# Two Helices Across a Target Groove

## The covered surface

The binder covers a mostly greasy surface on a GIY-YIG nuclease family protein from Paenibacillus, formed by two target helices and nearby loops, with acidic side chains set among the hydrophobic ones. A structure prediction model produced every pose and every binding outcome described here; nothing has been measured.

Target sequence: MFNSIDSLEGIITEVEEELLSAKRYKLYSDNWTKELPSLGGVYIIRNEEQVVYVGETANIKDRMHKDMRNTQNHTIRRNIGKYHFSEQTEYYPASSKKKFASSIEELVDQHCKNNLTVSAVVVYVGRLEVEEFLIIKYEPIYNSKSNGRSLK

Starting binder, a 75-residue minibinder: PSKEVEKKLSSIAKKAKEDVKRVPSLDKDELERRIDSIYNSTMEVIENSGVVNEKVFDIFSKLLFFKVQYVKMGQ

A model of the two together, with the target as the first chain:
Amino acid sequence: MFNSIDSLEGIITEVEEELLSAKRYKLYSDNWTKELPSLGGVYIIRNEEQVVYVGETANIKDRMHKDMRNTQNHTIRRNIGKYHFSEQTEYYPASSKKKFASSIEELVDQHCKNNLTVSAVVVYVGRLEVEEFLIIKYEPIYNSKSNGRSLK
Amino acid sequence: PSKEVEKKLSSIAKKAKEDVKRVPSLDKDELERRIDSIYNSTMEVIENSGVVNEKVFDIFSKLLFFKVQYVKMGQ
Repeated sequence: MFNSIDSLEGIITEVEEELLSAKRYKLYSDNWTKELPSLGGVYIIRNEEQVVYVGETANIKDRMHKDMRNTQNHTIRRNIGKYHFSEQTEYYPASSKKKFASSIEELVDQHCKNNLTVSAVVVYVGRLEVEEFLIIKYEPIYNSKSNGRSLK
Repeated sequence: PSKEVEKKLSSIAKKAKEDVKRVPSLDKDELERRIDSIYNSTMEVIENSGVVNEKVFDIFSKLLFFKVQYVKMGQ
């Protein structure tokens, strides 16, 4: 007997399995966004085997190419600064309106470059719900607390 | 797709849309029963007709939303 709950979970876990097995691109390496699709989907950022961020986007390539280096456009960078470099003299909180001081921006750049990879999977239906499920499951350290509102 | 299939899918989609609004007032068992009802009705239409269209995708988007809410209730 098939349980509908288990079948729906299977849809989400298939995406999860594809994410975990997908190619890992080192952040900020040469041409690291080149092979990424210009389609909507879900991505995970890992430090070694730890999932440290989960995101969704309407365009995977654009998100990585345009936004991932910009502290104003991606919360992962703001949280890396907050959690790892907040003791630095020049530290102040960044926001969508203000980057860190350049010395802190460089520390965040090096942290990403040295430690983080991204994998992405195209998701045509339910990418917000897949993202939310994975955030619940992995509790990634760099995600801001989610409202959990995938249907607004 | 036949008019009958579209009528069935539209009815299921309406039920799913209305149930989105009720989620805050449902307990876990009630949510599961609504998930089962909507899922099984939709799968029956797919199996009998072979139709997988925008309404089917809309229904599954809401089913995935309900699944995530169900997981939260188990936290």

On the target, I5, L8, I11 and I12 line the N-terminal helix, while F133 and I136 belong to a later helix that also carries E129 and E132. F2 and V125 sit in loops. The binder meets this surface with its helices 2 and 3. Each mutant below is built on the current lead and replaces it only if predicted to bind better.

## Helix 3 along the target helices

The first mutant is F60W/F65L, both in binder helix 3. F60 rests against target L8 and I11, and F65 against E129. The F60W/F65L variant of this binder is predicted to be a far weaker binder than the current lead. The model finds no reliable placement for either new side chain. Tryptophan's extra bulk may crowd the site, but the pair cannot be separated.

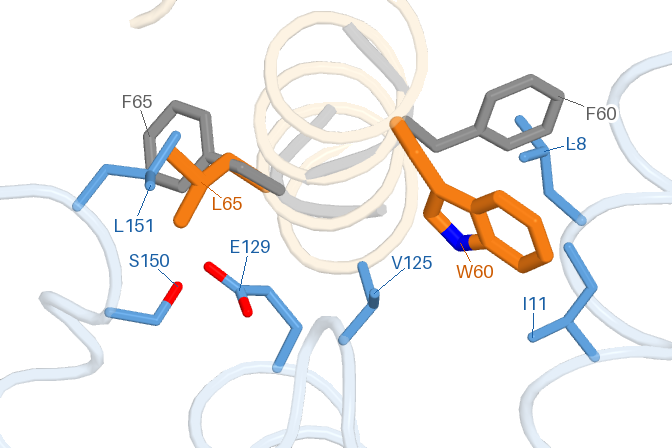
F60W and F65L laid onto the earlier design's pose, with the old side chains gray, the new ones orange and target residues L8, I11, V125 and E129 blue. These views use one predicted model apiece and draw its polar contacts as dashes; the text follows the consensus of the predictions, so the two can differ.

Next comes K62E/L63I, on the same helix. K62 has no lasting target contact; L63 covers target L8. For K62E/L63I, the model expects binding to fall steeply, and it gives no dependable pose. Isoleucine is about as greasy as leucine, and K62 touches nothing, so the contacts do not explain the size of the drop.

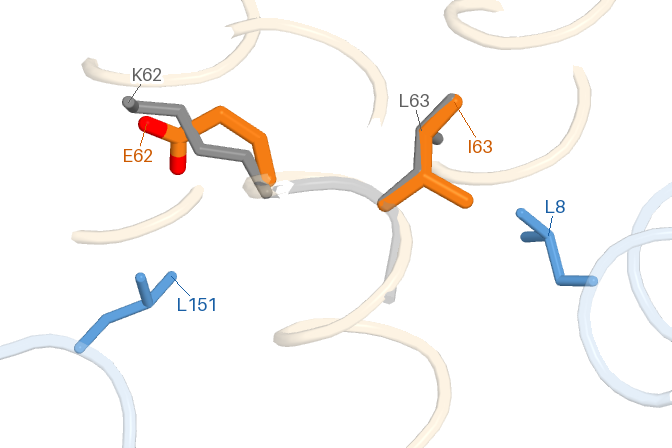
K62E and L63I laid onto the earlier design's pose, near target residues L8 and L151.

The mutant Y70V/K72Y changes the end of helix 3. Y70 lies against target I5; K72 contacts E132 and I136 and forms a salt bridge with E132. Y70V/K72Y in the binder: likely a poorer binder than the current lead. V70 loses I5, while Y72 keeps E132 and I136, adds S150 and trades the salt bridge for a hydrogen bond to E132. Binder V23 and Q69 gain L151, but Y39 loses its hydrogen bond to S7, and F60 loses L8 and I11. Valine is probably too small to replace the tyrosine ring, though the second substitution clouds the verdict.

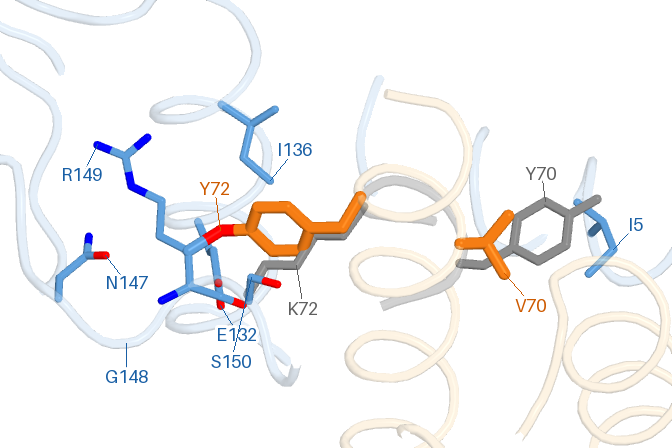
Y70V and K72Y beside target residues I5, E132, I136 and S150.

Q69Y/Y70G returns to that stretch. Q69 only grazes target E132, and Y70 still covers I5 in the lead. Here's a read on Q69Y/Y70G: probably a large loss in affinity. The predicted pose is too uncertain to assign new contacts. Glycine has no side chain to cover I5, a likely part of the cost.

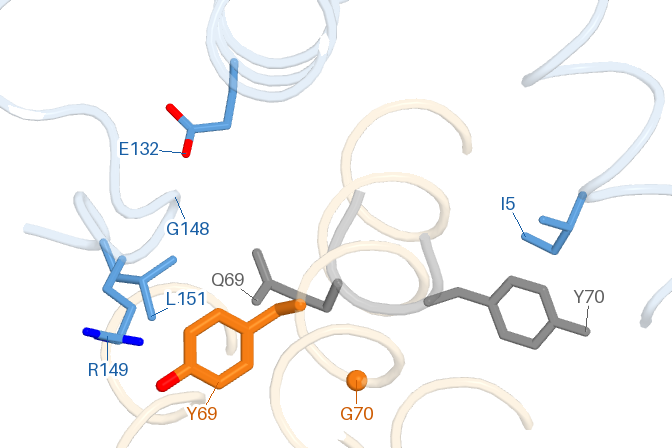
Q69Y and Y70G near target residues I5, E132 and L151.

## Where helix 2 meets helix 3

E32M/F65N pairs a helix 2 position with one on helix 3. Binder E32 lies along target I5, and F65 covers part of E129. The E32M/F65N variant is, by prediction, a much weaker binder than the current lead. Neither new residue can be placed with confidence. Asparagine is smaller and more polar than phenylalanine, so it probably covers less surface, but E32M may share the blame.

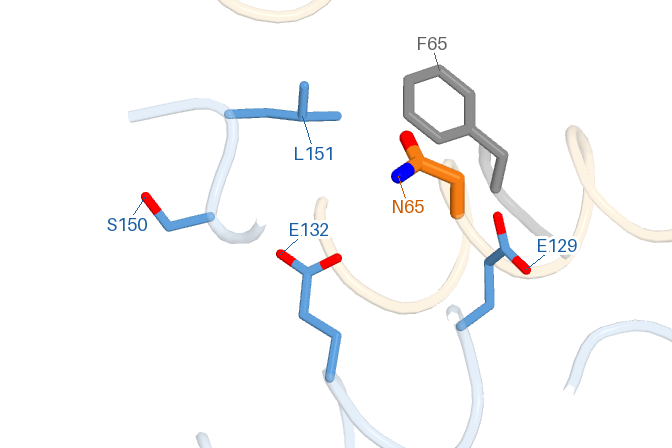
F65N facing target residues E129, E132, S150 and L151.

In E32H/L63Y, the same helix 2 residue changes again, together with the leucine that sits on target L8. For E32H/L63Y, the model expects binding to fall by a wide margin, with no trustworthy arrangement at the interface. Tyrosine is larger than leucine and may not fit against L8; the histidine's own effect is unknown.

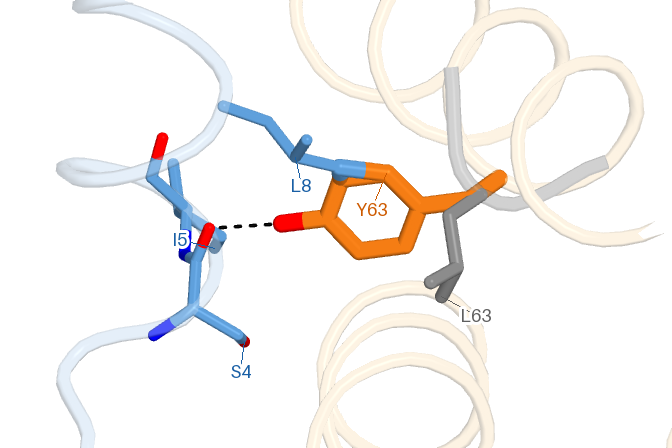
L63Y beside target residues S4, I5 and L8.

F65T/V68N sits wholly on helix 3. F65 covers target E129, and V68 lies against both E129 and E132. F65T/V68N in the binder: likely a far poorer binder than the current lead. Again the model commits to no clear pose. Both replacements are more polar, which probably weakens the greasy packing along this edge.

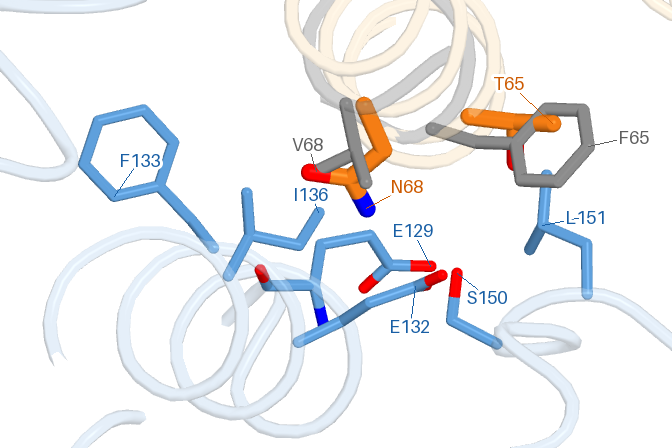
F65T and V68N laid onto the earlier design's pose, near target residues E129, E132, F133 and I136.

D36M/Y70V joins the helices once more. Binder D36, on helix 2, hydrogen-bonds to target S4, and Y70, on helix 3, covers I5. Here's a read on D36M/Y70V: probably a severe loss in affinity. The new contacts remain unresolved. Methionine's side chain cannot replace aspartate's polar partnership with S4, a plausible contributor alongside the smaller V70.

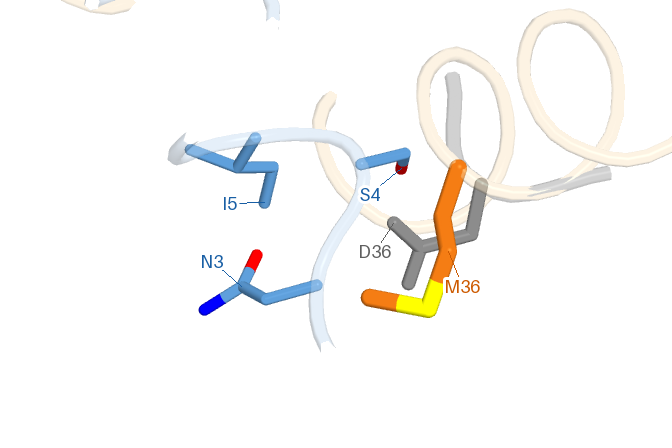
D36M near target residues N3, S4 and I5.

## The middle of helix 3 and the residues behind it

V20L/L64K combines a helix 1 position with a central one on helix 3. V20 makes no lasting target contact, whereas L64 reaches L8, I11, I12 and E129. The V20L/L64K variant is predicted to be a far weaker binder than the current lead, and its interface cannot be modelled with confidence. A charged lysine probably suits this mostly greasy pocket poorly, although V20L is not isolated.

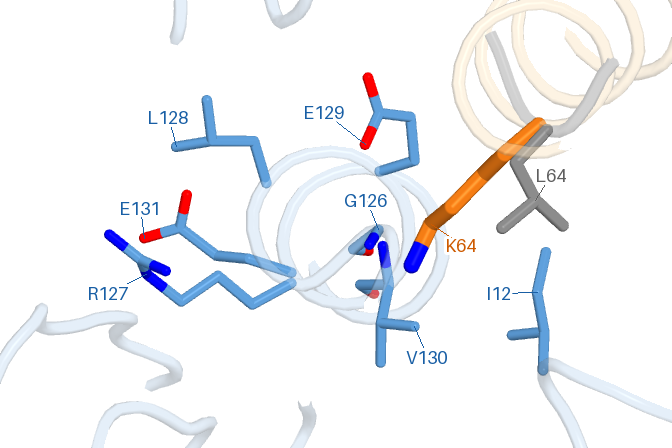
L64K laid onto the earlier design's pose, near target residues I12, G126 and E129.

F60M/G74S changes two more helix 3 positions. F60 sits on target L8 and I11; G74, near the chain's end, has no steady target contact. For F60M/G74S, the model expects binding to rise, and both substitutions are carried forward. M60 makes only light contact with L8, I11 and V125, and S74 still touches nothing. The contacts do not explain the gain, nor show which substitution provides it.

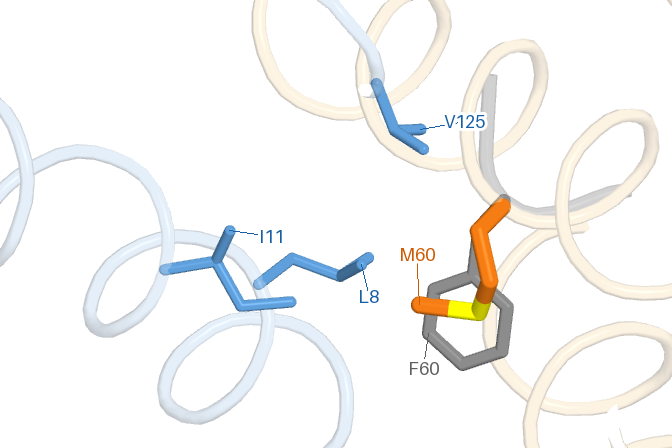
F60M beside target residues L8, I11 and V125.

A13L/F66L lies away from the target, with A13 on helix 1 and F66 on helix 3. Neither has a steady target contact. A13L/F66L in the binder: likely a much poorer binder than the current lead. L13 and L66 also stay clear of the target, so direct contacts offer no explanation. Altered packing inside the binder is one possibility.

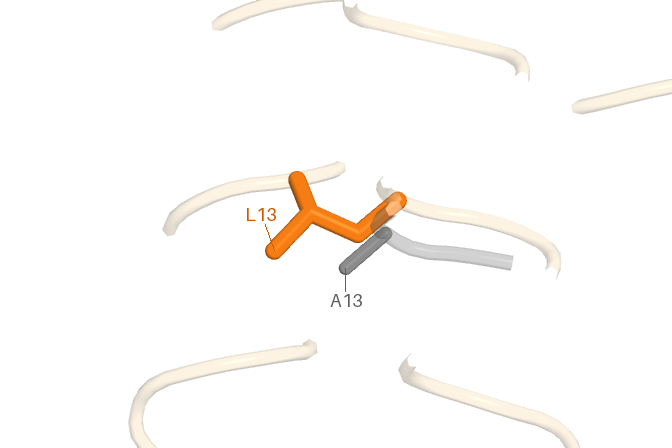
A13L, with no target residue close enough to be drawn.

D27S/K67F pairs a loop position with one on helix 3. D27 touches no target residue; K67 lies against I5, L8 and E9 and forms a salt bridge with E9. Here's a read on D27S/K67F: probably a large gain in affinity. Both substitutions join the lead. S27 remains without target contact, while F67 keeps I5, L8 and E9 and adds I12 and F133. The salt bridge goes, but a greasy aromatic ring probably suits this hydrophobic patch better, with any share due to D27S unknown.

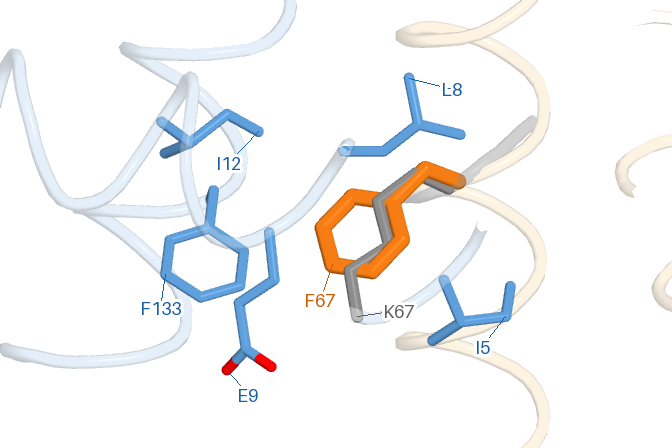
K67F among target residues I5, L8, E9, I12 and F133.

## Helix 2 near F2, helix 3 near I5

E47R/Y70F works from the updated lead, where helix 2 residue E47 rests against target F2 and Y70 covers I5. The E47R/Y70F variant is predicted to be no different from the current lead in binding, so the lead stands. R47 loses F2, while F70 keeps I5. Phenylalanine retains the aromatic ring, which suggests that the tyrosine hydroxyl matters little here.

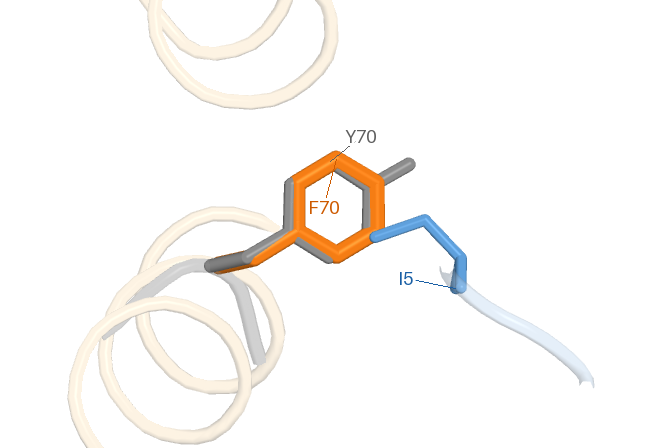
Y70F against target residue I5.

E47K/L63I revisits two positions, E47 against target F2 and L63 against L8. For E47K/L63I, the model expects binding to fall. K47 loses F2 and I63 keeps L8. Elsewhere, Y39 gives up its hydrogen bond to S7, and L64 loses I11 and V125. Those wider losses probably matter, since E47R also gave up F2 without a predicted penalty.

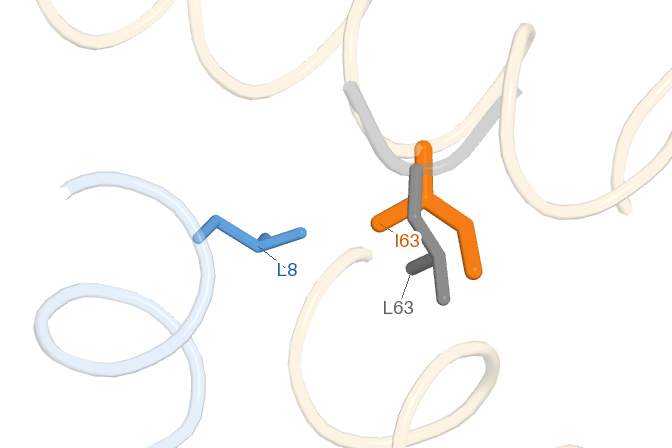
L63I against target residue L8.

F57N/F67Y stays on helix 3. F57 covers target V125, and F67 spans I5, L8, E9, I12 and F133. F57N/F67Y in the binder: likely on par with the current lead, which is kept. N57 still meets V125, and Y67 retains every F67 contact while adding a hydrogen bond to E9. Tyrosine keeps the aromatic ring, which probably helps it stand in for phenylalanine.

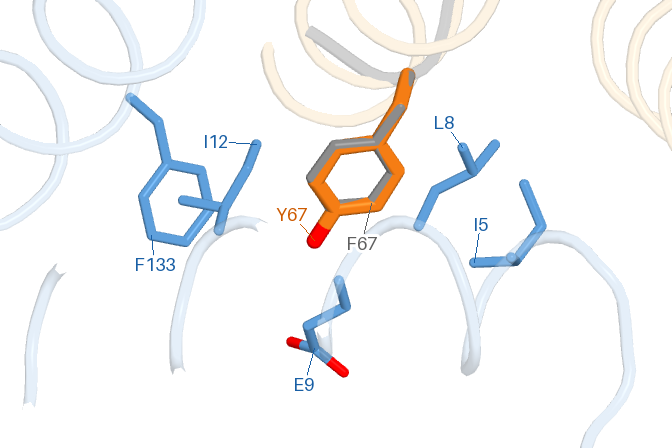
F67Y among target residues I5, L8, E9, I12 and F133.

M43F/F67H changes helix 2 residue M43, which touches target F2, and the same broad aromatic contact on helix 3. Here's a read on M43F/F67H: probably a loss in affinity. F43 no longer reaches F2. H67 keeps I5, L8 and E9 and gains a hydrogen bond to E9, but loses I12 and F133. Histidine is more polar than phenylalanine and probably suits the greasy patch less well, though M43F may contribute.

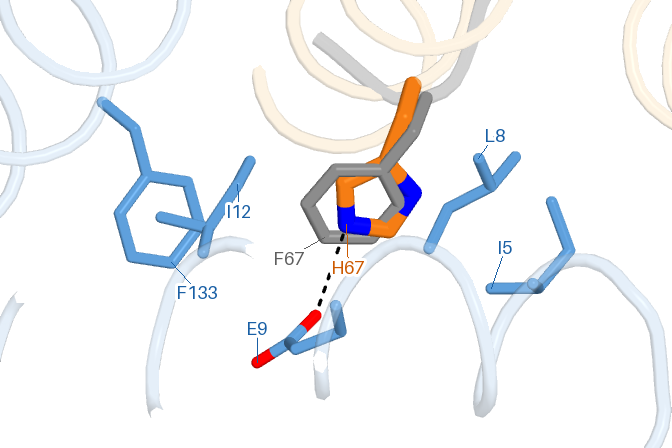
F67H near target residues I5, L8, E9, I12 and F133.

The best design overall is therefore the lead carrying D27S/F60M/K67F/G74S, predicted to bind far better than the starting binder.

Final design: PSKEVEKKLSSIAKKAKEDVKRVPSLSKDELERRIDSIYNSTMEVIENSGVVNEKVFDIMSKLLFFFVQYVKMSQ

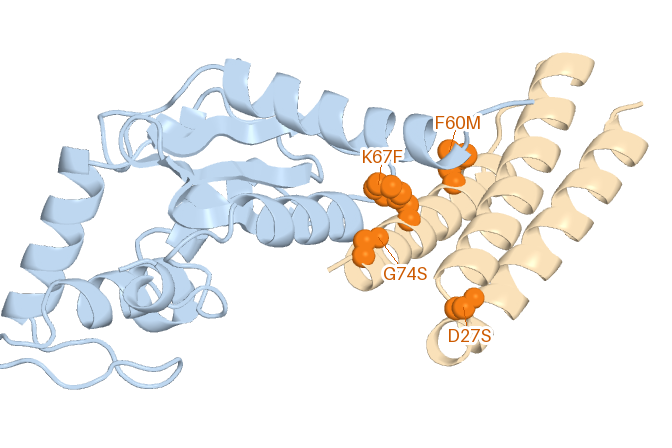
The whole final complex, with the target pale blue, the binder pale orange and the side chains that differ from the start shown as orange spheres.

## What this target wants from a binder

The predictions favor a greasy helix 3 laid across both target helices. Position 67 is the clearest anchor: phenylalanine or tyrosine spans I5, L8, I12 and F133, while histidine covers less. Position 70 seems to want an aromatic ring over I5, since phenylalanine holds level and the mutants with valine or glycine fare worse. L64 and L63 supply hydrophobic cover around L8, and lysine at 64 or tyrosine at 63 looks risky. F65 and V68 are best left alone, since every mutant that changes them is expected to lose heavily.

At position 60, methionine appears in a better design and tryptophan in a much worse one, but neither was tested alone. On helix 2, keeping D36 for S4 and Y39 for S4, S7 and L8 is the cautious choice, as is keeping E32 beside I5. At the far end, K72 pairs its charge with E132. The contact between E47 and F2 looks less essential.

The predictions also advise against polar or charged replacements in the greasy center, and against assuming that residues out of the target's reach are free to change. Because all the substitutions came in pairs, these remain leanings rather than isolated effects.